# Fitting an antibody to the charged loops of a cupredoxin-like domain

How does an antibody grip a surface that mixes positive and negative charges with exposed aromatic and aliphatic side chains? Polar groups need partners to replace the water they lose, while nonpolar groups need close packing. This site on a Mycobacteriaceae EfeO-type cupredoxin-like domain-containing protein poses both problems.

Target sequence: MIEGMGFSALGPVAPGTQITIVNNDEVEHSVTSRTKGVFDVHVEGKERATLTAPQEPGEYPFYCLYHPAMLGTLTVK

Starting antibody Fv: VH: QITLKESGPTLVKPTQTLTLTCTFSGFSLTTRHIGMSWIRQPPGKALEWLASILANDIKHYNPSLKSRLTVTKDTSKNQVVLTMTNMDPVDTATYYCARMDYGLMDYWGQGTLVTVSS VL: DIQMTQSPSSLSTSVGDRVTITCRASQDINTLVAWYQQKPGKAPKLLIYDASKLESGVASRFSGSGSGTDFTFTISSLQPEDVATYFCQQEFSSARTFGQGTKLEIK

Structure prediction before any mutation:
């Protein structure tokens, strides 16, 4: 979930899990991995999109490309 | 092959408006994680970021220069244009455009030296 | 505005030496730091992103570390082609800022 220019906490997910990203803000946001090329999902204001969890277990820091101070981490176990 | 090239005047008089064009090839400014930035470097000094434009037309400007800067793009021409008003001799610098990929400036143009002098 | 302070401002050392350059941010920027190399007369080249991640095609003698406010860039064994000015850059704010640069020379 995205709200108030921030990401809600995510629990660990299994590899390949389909994660629904819900954007409750009016502005567009992204969930973009800080490692290039791993994932990049863009969500229009008041919309939703799907992020597929990486296949390799690990910690995946991410941010919003439009608001880099918006930080989160996806844990794949 | 990714290339970027800055073009525009190399000599500008104080108070004039500078317009620089970045022409690029080897990628499209339509992919959502792609953007373009303008950066300048006065001779012998630090790099200073000026402006960025993302594929979805979201723009960011250096807050200290915001009133003087405009960045636009023309995706059909593979061009990004920077306009900077009220030029002053302290604005003398090499001006670069750079591609942003995942927020990172990974390919830079060769730069163009712009001299602001009476 | 987030200030990035590099040290040293210049460095002269020998081929084969280990080189260390530091960068201090004026606030916590997590790991959102990149390092660039700029050879004389050339545009900057991205070497390191997210504090420690090596850009594709960059030699393994280059590395980075740090989080929060203190960051380190290292060349494990200096080569002649590494003569350049090196810059850190924060990406925590959309208003990106660079360090003032460290000029690296060979004795």
């Amino acid at each position: 979930m995205i709200e108030g220019m921030g990401f809600s906490a995510l629990g660990p997910v299994a590899p390949g899990t389909q994660i629904t990203i819900v954007n409750n803000d009016e502005v567009e946001h992204s969930v973009t991995s800080r490692t290039k090329g791993v994932f990049d999902v863009h969500v229009e204001g008041k919309e939703r999109a799907t992020l597929t969890a990486p296949q390799e277990p690990g910690e995946y820091p991410f941010y919003c490309l439009y608001h880099p101070a918006m930080l989160g981490t996806l844990t794949v176990k | 092959q990714i290339t970027l090239k800055e073009s525009g005047p190399t000599l500008v008089k104080p108070t004039q408006t500078l317009t620089l064009t970045c022409t690029f090839s080897g990628f499209s400014l339509t992919t959502r994680h792609i953007g373009m930035s303008w950066i300048r470097q006065p001779p012998g000094k630090a790099l200073e970021w000026l402006a960025s434009i993302l594929a979805n037309d979201i723009k960011h400007y250096n807050p200290s220069l915001k009133s003087r800067l405009t960045v636009t793009k023309d995706t059909s021409k593979n061009q990004v244009v920077l306009t900077m008003t009220n030029m002053d001799p302290v604005d003398t610098a090499t001006y670069y455009c750079a591609r942003m990929d995942y927020g990172l400036m990974d390919y830079w143009g060769q730069g163009t030296l712009v001299t602001v002098s009476s | 505005d987030i200030q990035m302070t590099q040290s040293p401002s210049s460095l002269s050392t020998s081929v084969g030496d280990r080189v260390t350059i530091t960068c201090r941010a004026s606030q916590d920027i997590n790991t959102l730091v990149a390092w660039y190399q700029q050879k004389p007369g050339k545009a900057p080249k991205l070497l390191i992103y997210d504090a420690s991640k090596l850009e594709s095609g960059v030699a393994s003698r280059f590395s980075g570390s740090g989080s929060g406010t203190d960051f380190t860039f290292t060349i494990s064994s200096l080569q002649p082609e590494d003569v350049a000015t090196y810059f850190c850059q924060q990406e925590f704010s959309s208003a990106r800022t660079f360090g003032q640069g460290t000029k690296l020379e060979i004795k």

All structures and binding outcomes here are predictions from a modeled interface, not measurements. Numbering is sequential along each chain. Antibody residues carry VH or VL, and unprefixed residues belong to the target. Each trial modifies the baseline, the best design so far.

## Trial 1: VH Y102T

VH Y102T is predicted to bind worse than the starting design. In CDR-H3, the tyrosine lies against target T32, K36, G37 and D40, while its backbone hydrogen-bonds to Y63. Threonine keeps only the backbone bond, suggesting that the ring's broad packing surface matters. Tyrosine stays.

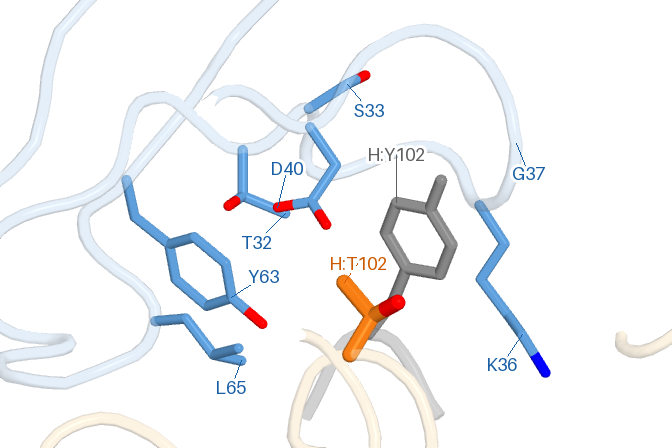
VH Y102T near target T32, K36, D40 and Y63, with the old side chain gray, the new one orange and target residues blue. Each close-up shows one of several predicted models, with close polar atoms joined by dashes; a bond that most other predictions lack is treated as absent in the text.

## Trial 2: VL K53D

VL K53D underperforms in silico and is dropped. The CDR-L2 lysine hydrogen-bonds to target T35 and rests against it. Aspartate is shorter and oppositely charged, but the variant cannot be placed reliably, so its contacts offer no explanation.

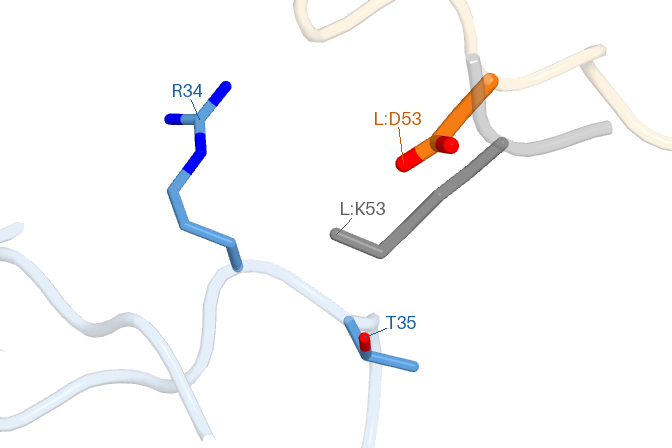
VL K53D beside target R34 and T35.

## Trial 3: VL K53L

With VL K53L, predicted binding is about the same. Leucine still touches T35 but cannot hydrogen-bond to it. Elsewhere, VH R32 loses its salt bridge to E44, and VL L32 its contact with Y63. The T35 hydrogen bond seems dispensable when packing remains, but without a gain, lysine stays.

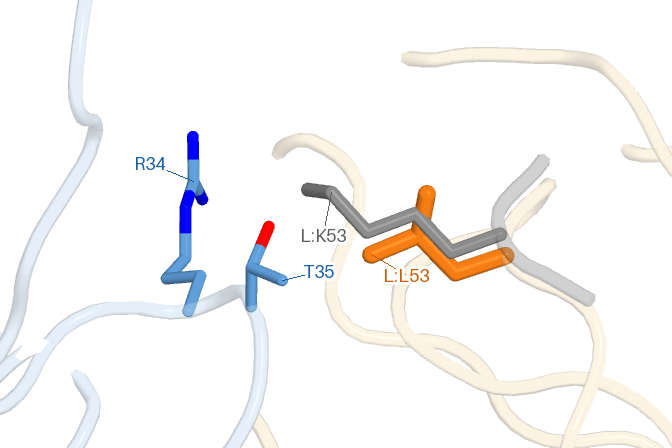
VL K53L beside target R34 and T35.

## Trial 4: VH H33G/N56F

VH H33G/N56F is predicted to bind far worse and is discarded. In the baseline, VH H33 in CDR-H1 leans on D40, and VH N56 in CDR-H2 hydrogen-bonds to E28 and Y66. Glycine removes a side chain, and a phenyl ring cannot reproduce those bonds. Either could hurt, and no dependable structure emerges for the variant.

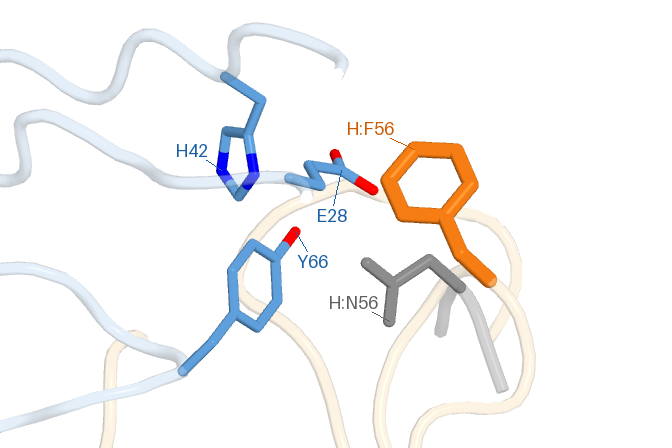
VH N56F laid onto the baseline's pose, near target E28, H42 and Y66.

## Trial 5: VH R32N/VL K53N

The pair VH R32N/VL K53N underperforms heavily in silico, leaving the baseline unchanged. The CDR-H1 arginine forms salt bridges with E28 and E44 and touches H42, while the lysine engages T35. Asparagine removes charge and reach at both sites. The new pose is uncertain, and neither substitution can be blamed alone.

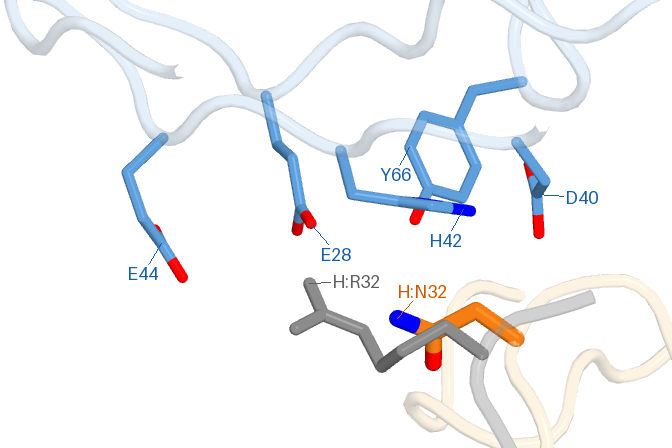
VH R32N near target E28, H42 and E44.

## Trial 6: VL D50Q

Predicted binding is far worse with VL D50Q, so aspartate stays. This CDR-L2 residue forms a salt bridge with R34 in a target loop. The variant's geometry is unreliable, but a neutral amide cannot balance arginine's charge, a plausible reason for the loss.

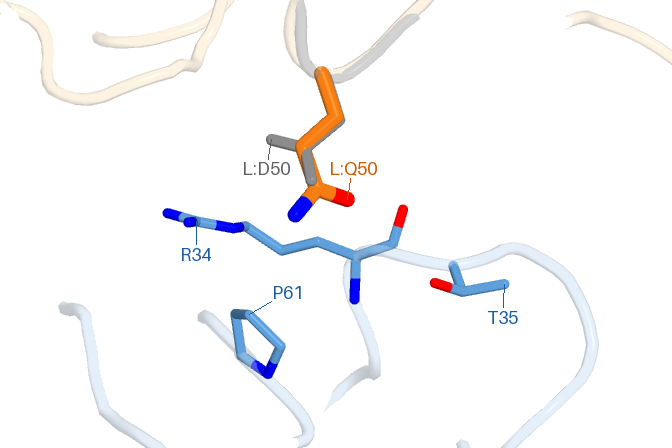
VL D50Q laid onto the baseline's pose, near target R34 and T35.

## Trial 7: VH R32L/VL S94T

VH R32L/VL S94T roughly matches the baseline in silico and is not adopted. Leucine keeps the H42 contact but gives up the bridges to E28 and E44. In CDR-L3, threonine settles against P68, which serine only grazes. Either those bridges contribute little, or the added packing offsets their loss.

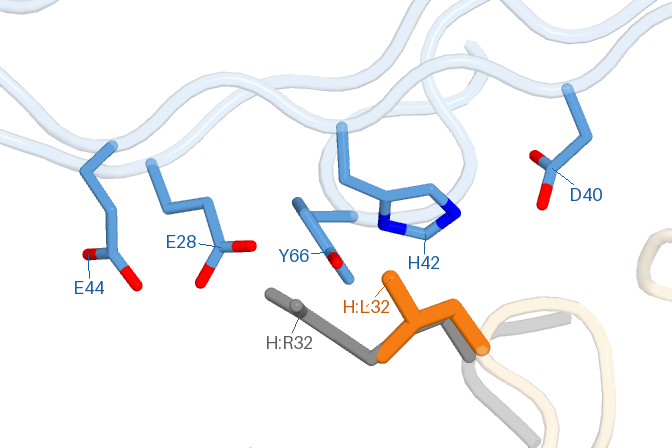
VH R32L near target E28, H42 and E44.

## Trial 8: VH H33R

VH H33R is predicted to bind better and becomes the baseline. Like histidine, arginine lies against D40 on a target strand. Its positive charge may suit that acidic neighbor, although no salt bridge appears. Elsewhere, VH Y102 gains a hydrogen bond to the G37 backbone and VH D101 loses its bridge to K36, so the benefit could be indirect.

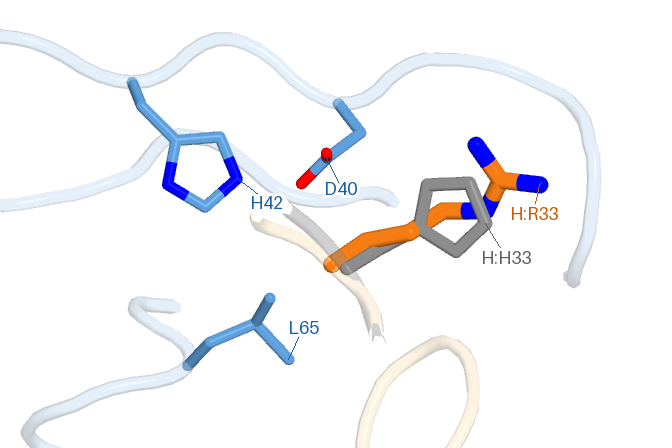
VH H33R near target D40, H42 and L65.

## Trial 9: VL K53R/E55M

VL K53R/E55M underperforms the new baseline in silico and is set aside. Arginine preserves lysine's contacts with T35, but methionine merely brushes K36, where the CDR-L2 glutamate forms a salt bridge. VH D101 regains its bridge to K36, yet positive VH R99 now sits near that lysine, and VH Y102 loses its G37 hydrogen bond. Poorer charge balance around K36 may be responsible, though the substitutions are not separated.

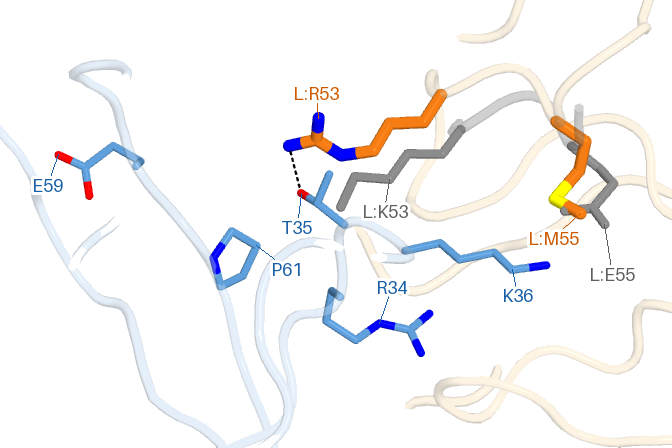
VL K53R/E55M near target R34, T35 and K36.

## Trial 10: VH G103V/VL K53E

VH G103V/VL K53E is predicted to bind far worse and is dropped. The CDR-H3 glycine hardly reaches Y63 and L65, whereas valine presses against Y63 and P68. VH Y102 gains contact with L65 but loses its G37 packing and Y63 hydrogen bond, and VH D106 loses its K36 bridge. The new glutamate also lets go of T35. Added bulk may displace CDR-H3, though the charge reversal could share the blame.

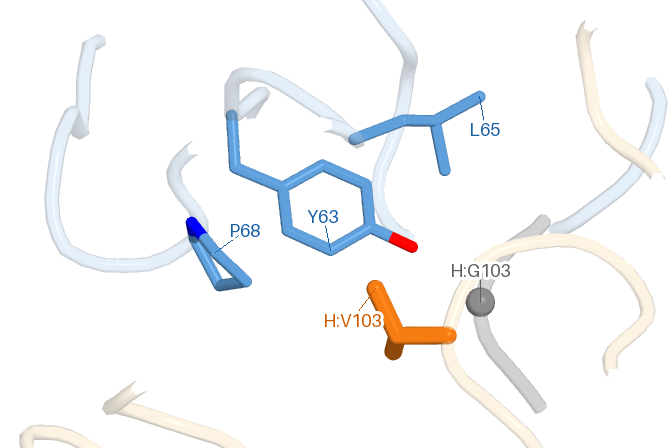
VH G103V near target Y63, L65 and P68.

## Trial 11: VH I58L

VH I58L leaves predicted binding essentially unchanged. Both isomers rest against Y66 from CDR-H2, suggesting that this nonpolar contact tolerates different branching. The baseline keeps isoleucine.

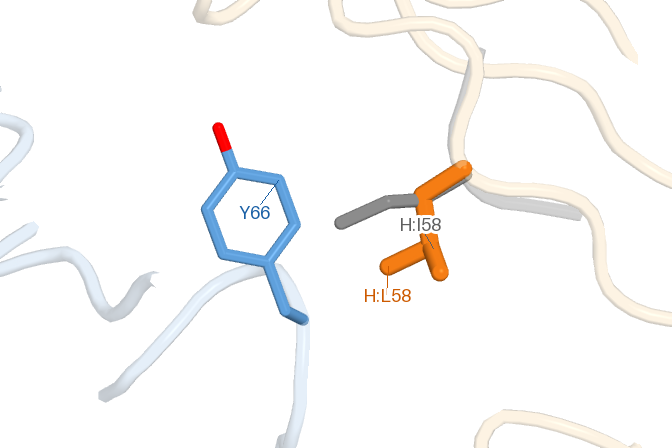
VH I58L beside target Y66.

## Trial 12: VH L104E/VL E91S

VH L104E/VL E91S outperforms the baseline in silico, and both substitutions carry forward. The CDR-H3 leucine touches K36, but its glutamate replacement has no lasting target contact. In CDR-L3, serine only skims P68, as glutamate does before it. These contacts do not explain the gain. The pair moves a negative charge between loops, which might suit the nearby K36.

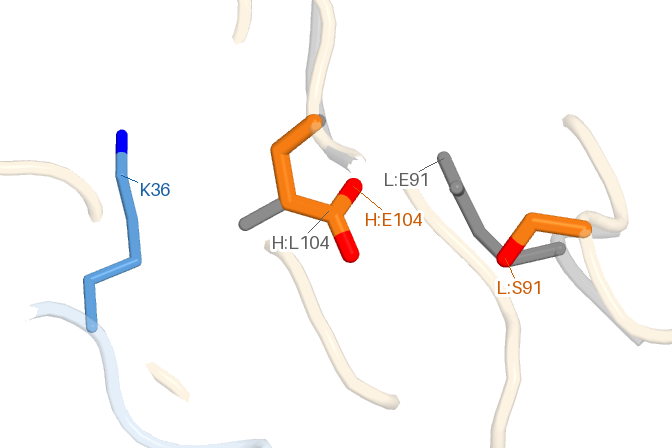
VH L104E/VL E91S with target K36.

## Trial 13: VL D50Q

On the updated baseline, VL D50Q is predicted to bind worse. This time the model shows glutamine lying against R34 and hydrogen-bonding to it in place of the salt bridge. A neutral partner apparently cannot match a charged one here, so aspartate remains.

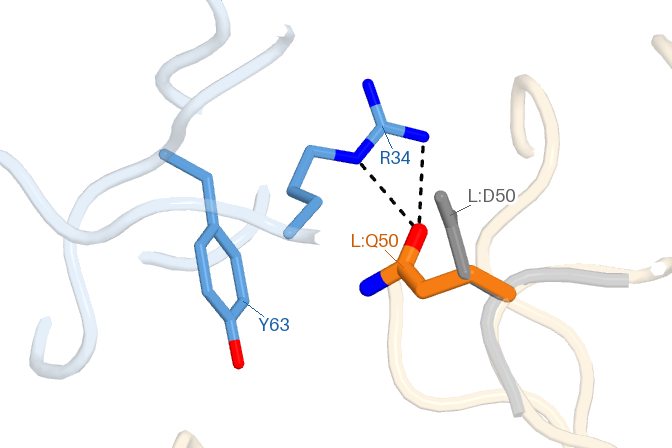
VL D50Q near target R34 and Y63.

## Trial 14: VL N30D

VL N30D performs about as well as the baseline in silico and is not kept. In CDR-L1, aspartate turns a hydrogen bond to R34 into a salt bridge and retains contact with L71. With VL D50 already paired to R34, a second acid may only repay the cost of shedding its water.

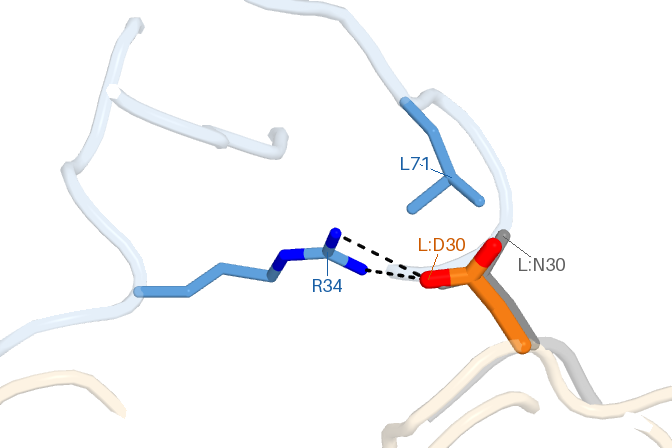
VL N30D near target R34 and L71.

## Trial 15: VH L54F

Predicted binding improves with VH L54F, which joins the baseline. The CDR-H2 leucine contacts only Y66, while phenylalanine spans both L65 and Y66. The larger ring probably buries more of this hydrophobic stretch of target loop.

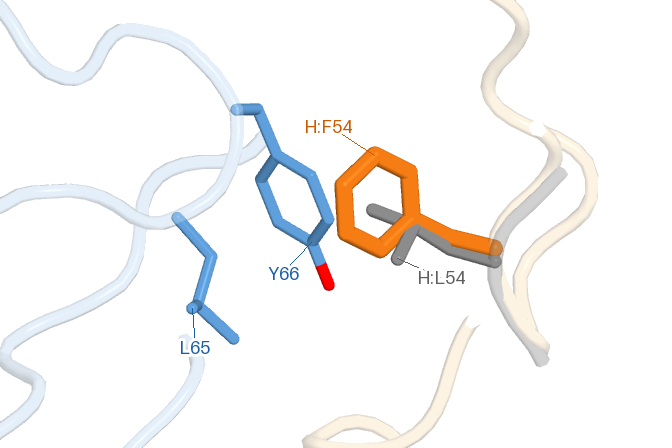
VH L54F beside target L65 and Y66.

## Trial 16: VL E55Q

VL E55Q underperforms in silico, so glutamate stays. Glutamine has nearly the same shape but offers K36 a hydrogen bond instead of a salt bridge. This points to charge as the useful feature, consistent with the methionine variant in trial 9.

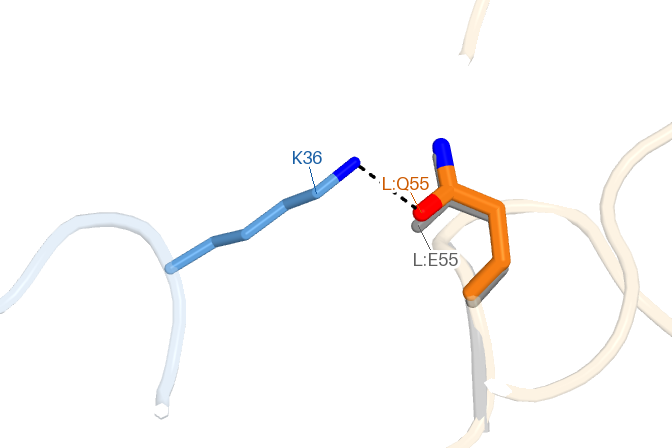
VL E55Q beside target K36.

## Trial 17: VH D106N

VH D106N is predicted to bind worse and is not retained. The CDR-H3 aspartate forms a salt bridge with K36, which the similarly sized asparagine scarcely contacts. K36 appears to favor an acidic partner from each chain.

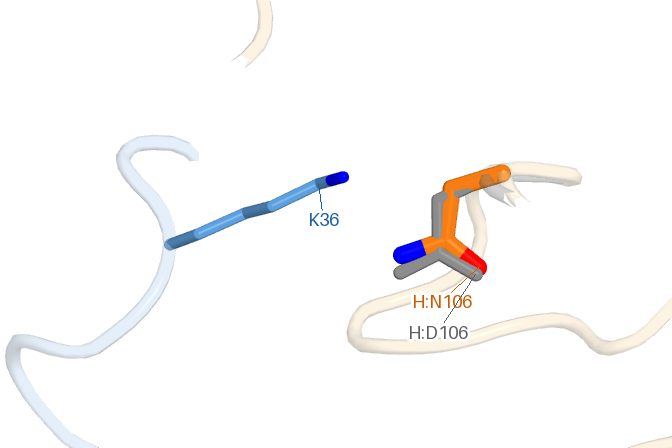
VH D106N beside target K36.

## The resulting design and what the target favors

The best design is the baseline from trial 15, carrying VH H33R/L54F/L104E and VL E91S. It is predicted to bind far better than the start, with a confidently modeled interface.

Final sequence: VH: QITLKESGPTLVKPTQTLTLTCTFSGFSLTTRRIGMSWIRQPPGKALEWLASIFANDIKHYNPSLKSRLTVTKDTSKNQVVLTMTNMDPVDTATYYCARMDYGEMDYWGQGTLVTVSS VL: DIQMTQSPSSLSTSVGDRVTITCRASQDINTLVAWYQQKPGKAPKLLIYDASKLESGVASRFSGSGSGTDFTFTISSLQPEDVATYFCQQSFSSARTFGQGTKLEIK

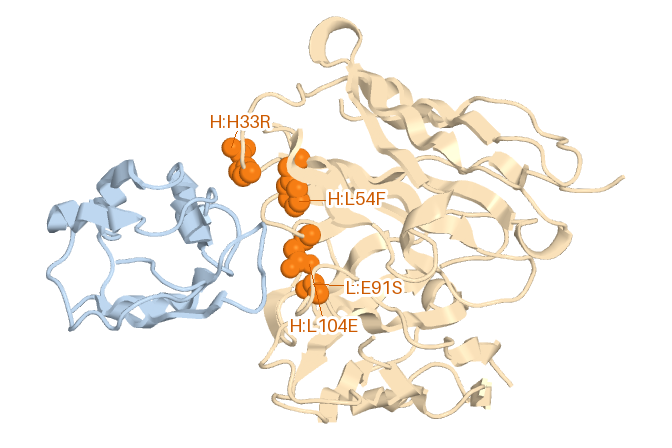
The final complex, with the target pale blue, the antibody pale orange and the substituted side chains as orange spheres.

The predictions favor acids facing the target's basic loop: VL D50 for R34, and VL E55 and VH D106 for K36. They also favor broad aromatic packing, with VH Y102 across T32, K36, G37 and D40, and VH F54 over L65 and Y66. Around Y66, VH N56 and VH H60 supply hydrogen bonds, while VH position 58 accepts isoleucine or leucine. Arginine is preferred to histidine at VH position 33, beside D40, and VH L104E/VL E91S is supported only as a pair.

The models argue against neutralizing those three acids, shrinking VH Y102 to threonine, or placing an acid at VL position 53. Bulk at VH G103 and the VH H33G/N56F and VH R32N/VL K53N combinations also warrant caution, though that evidence comes from paired substitutions. Extra salt bridges do not automatically help: predicted binding benefits from keeping the key charge pairs while extending the packing on the hydrophobic loop.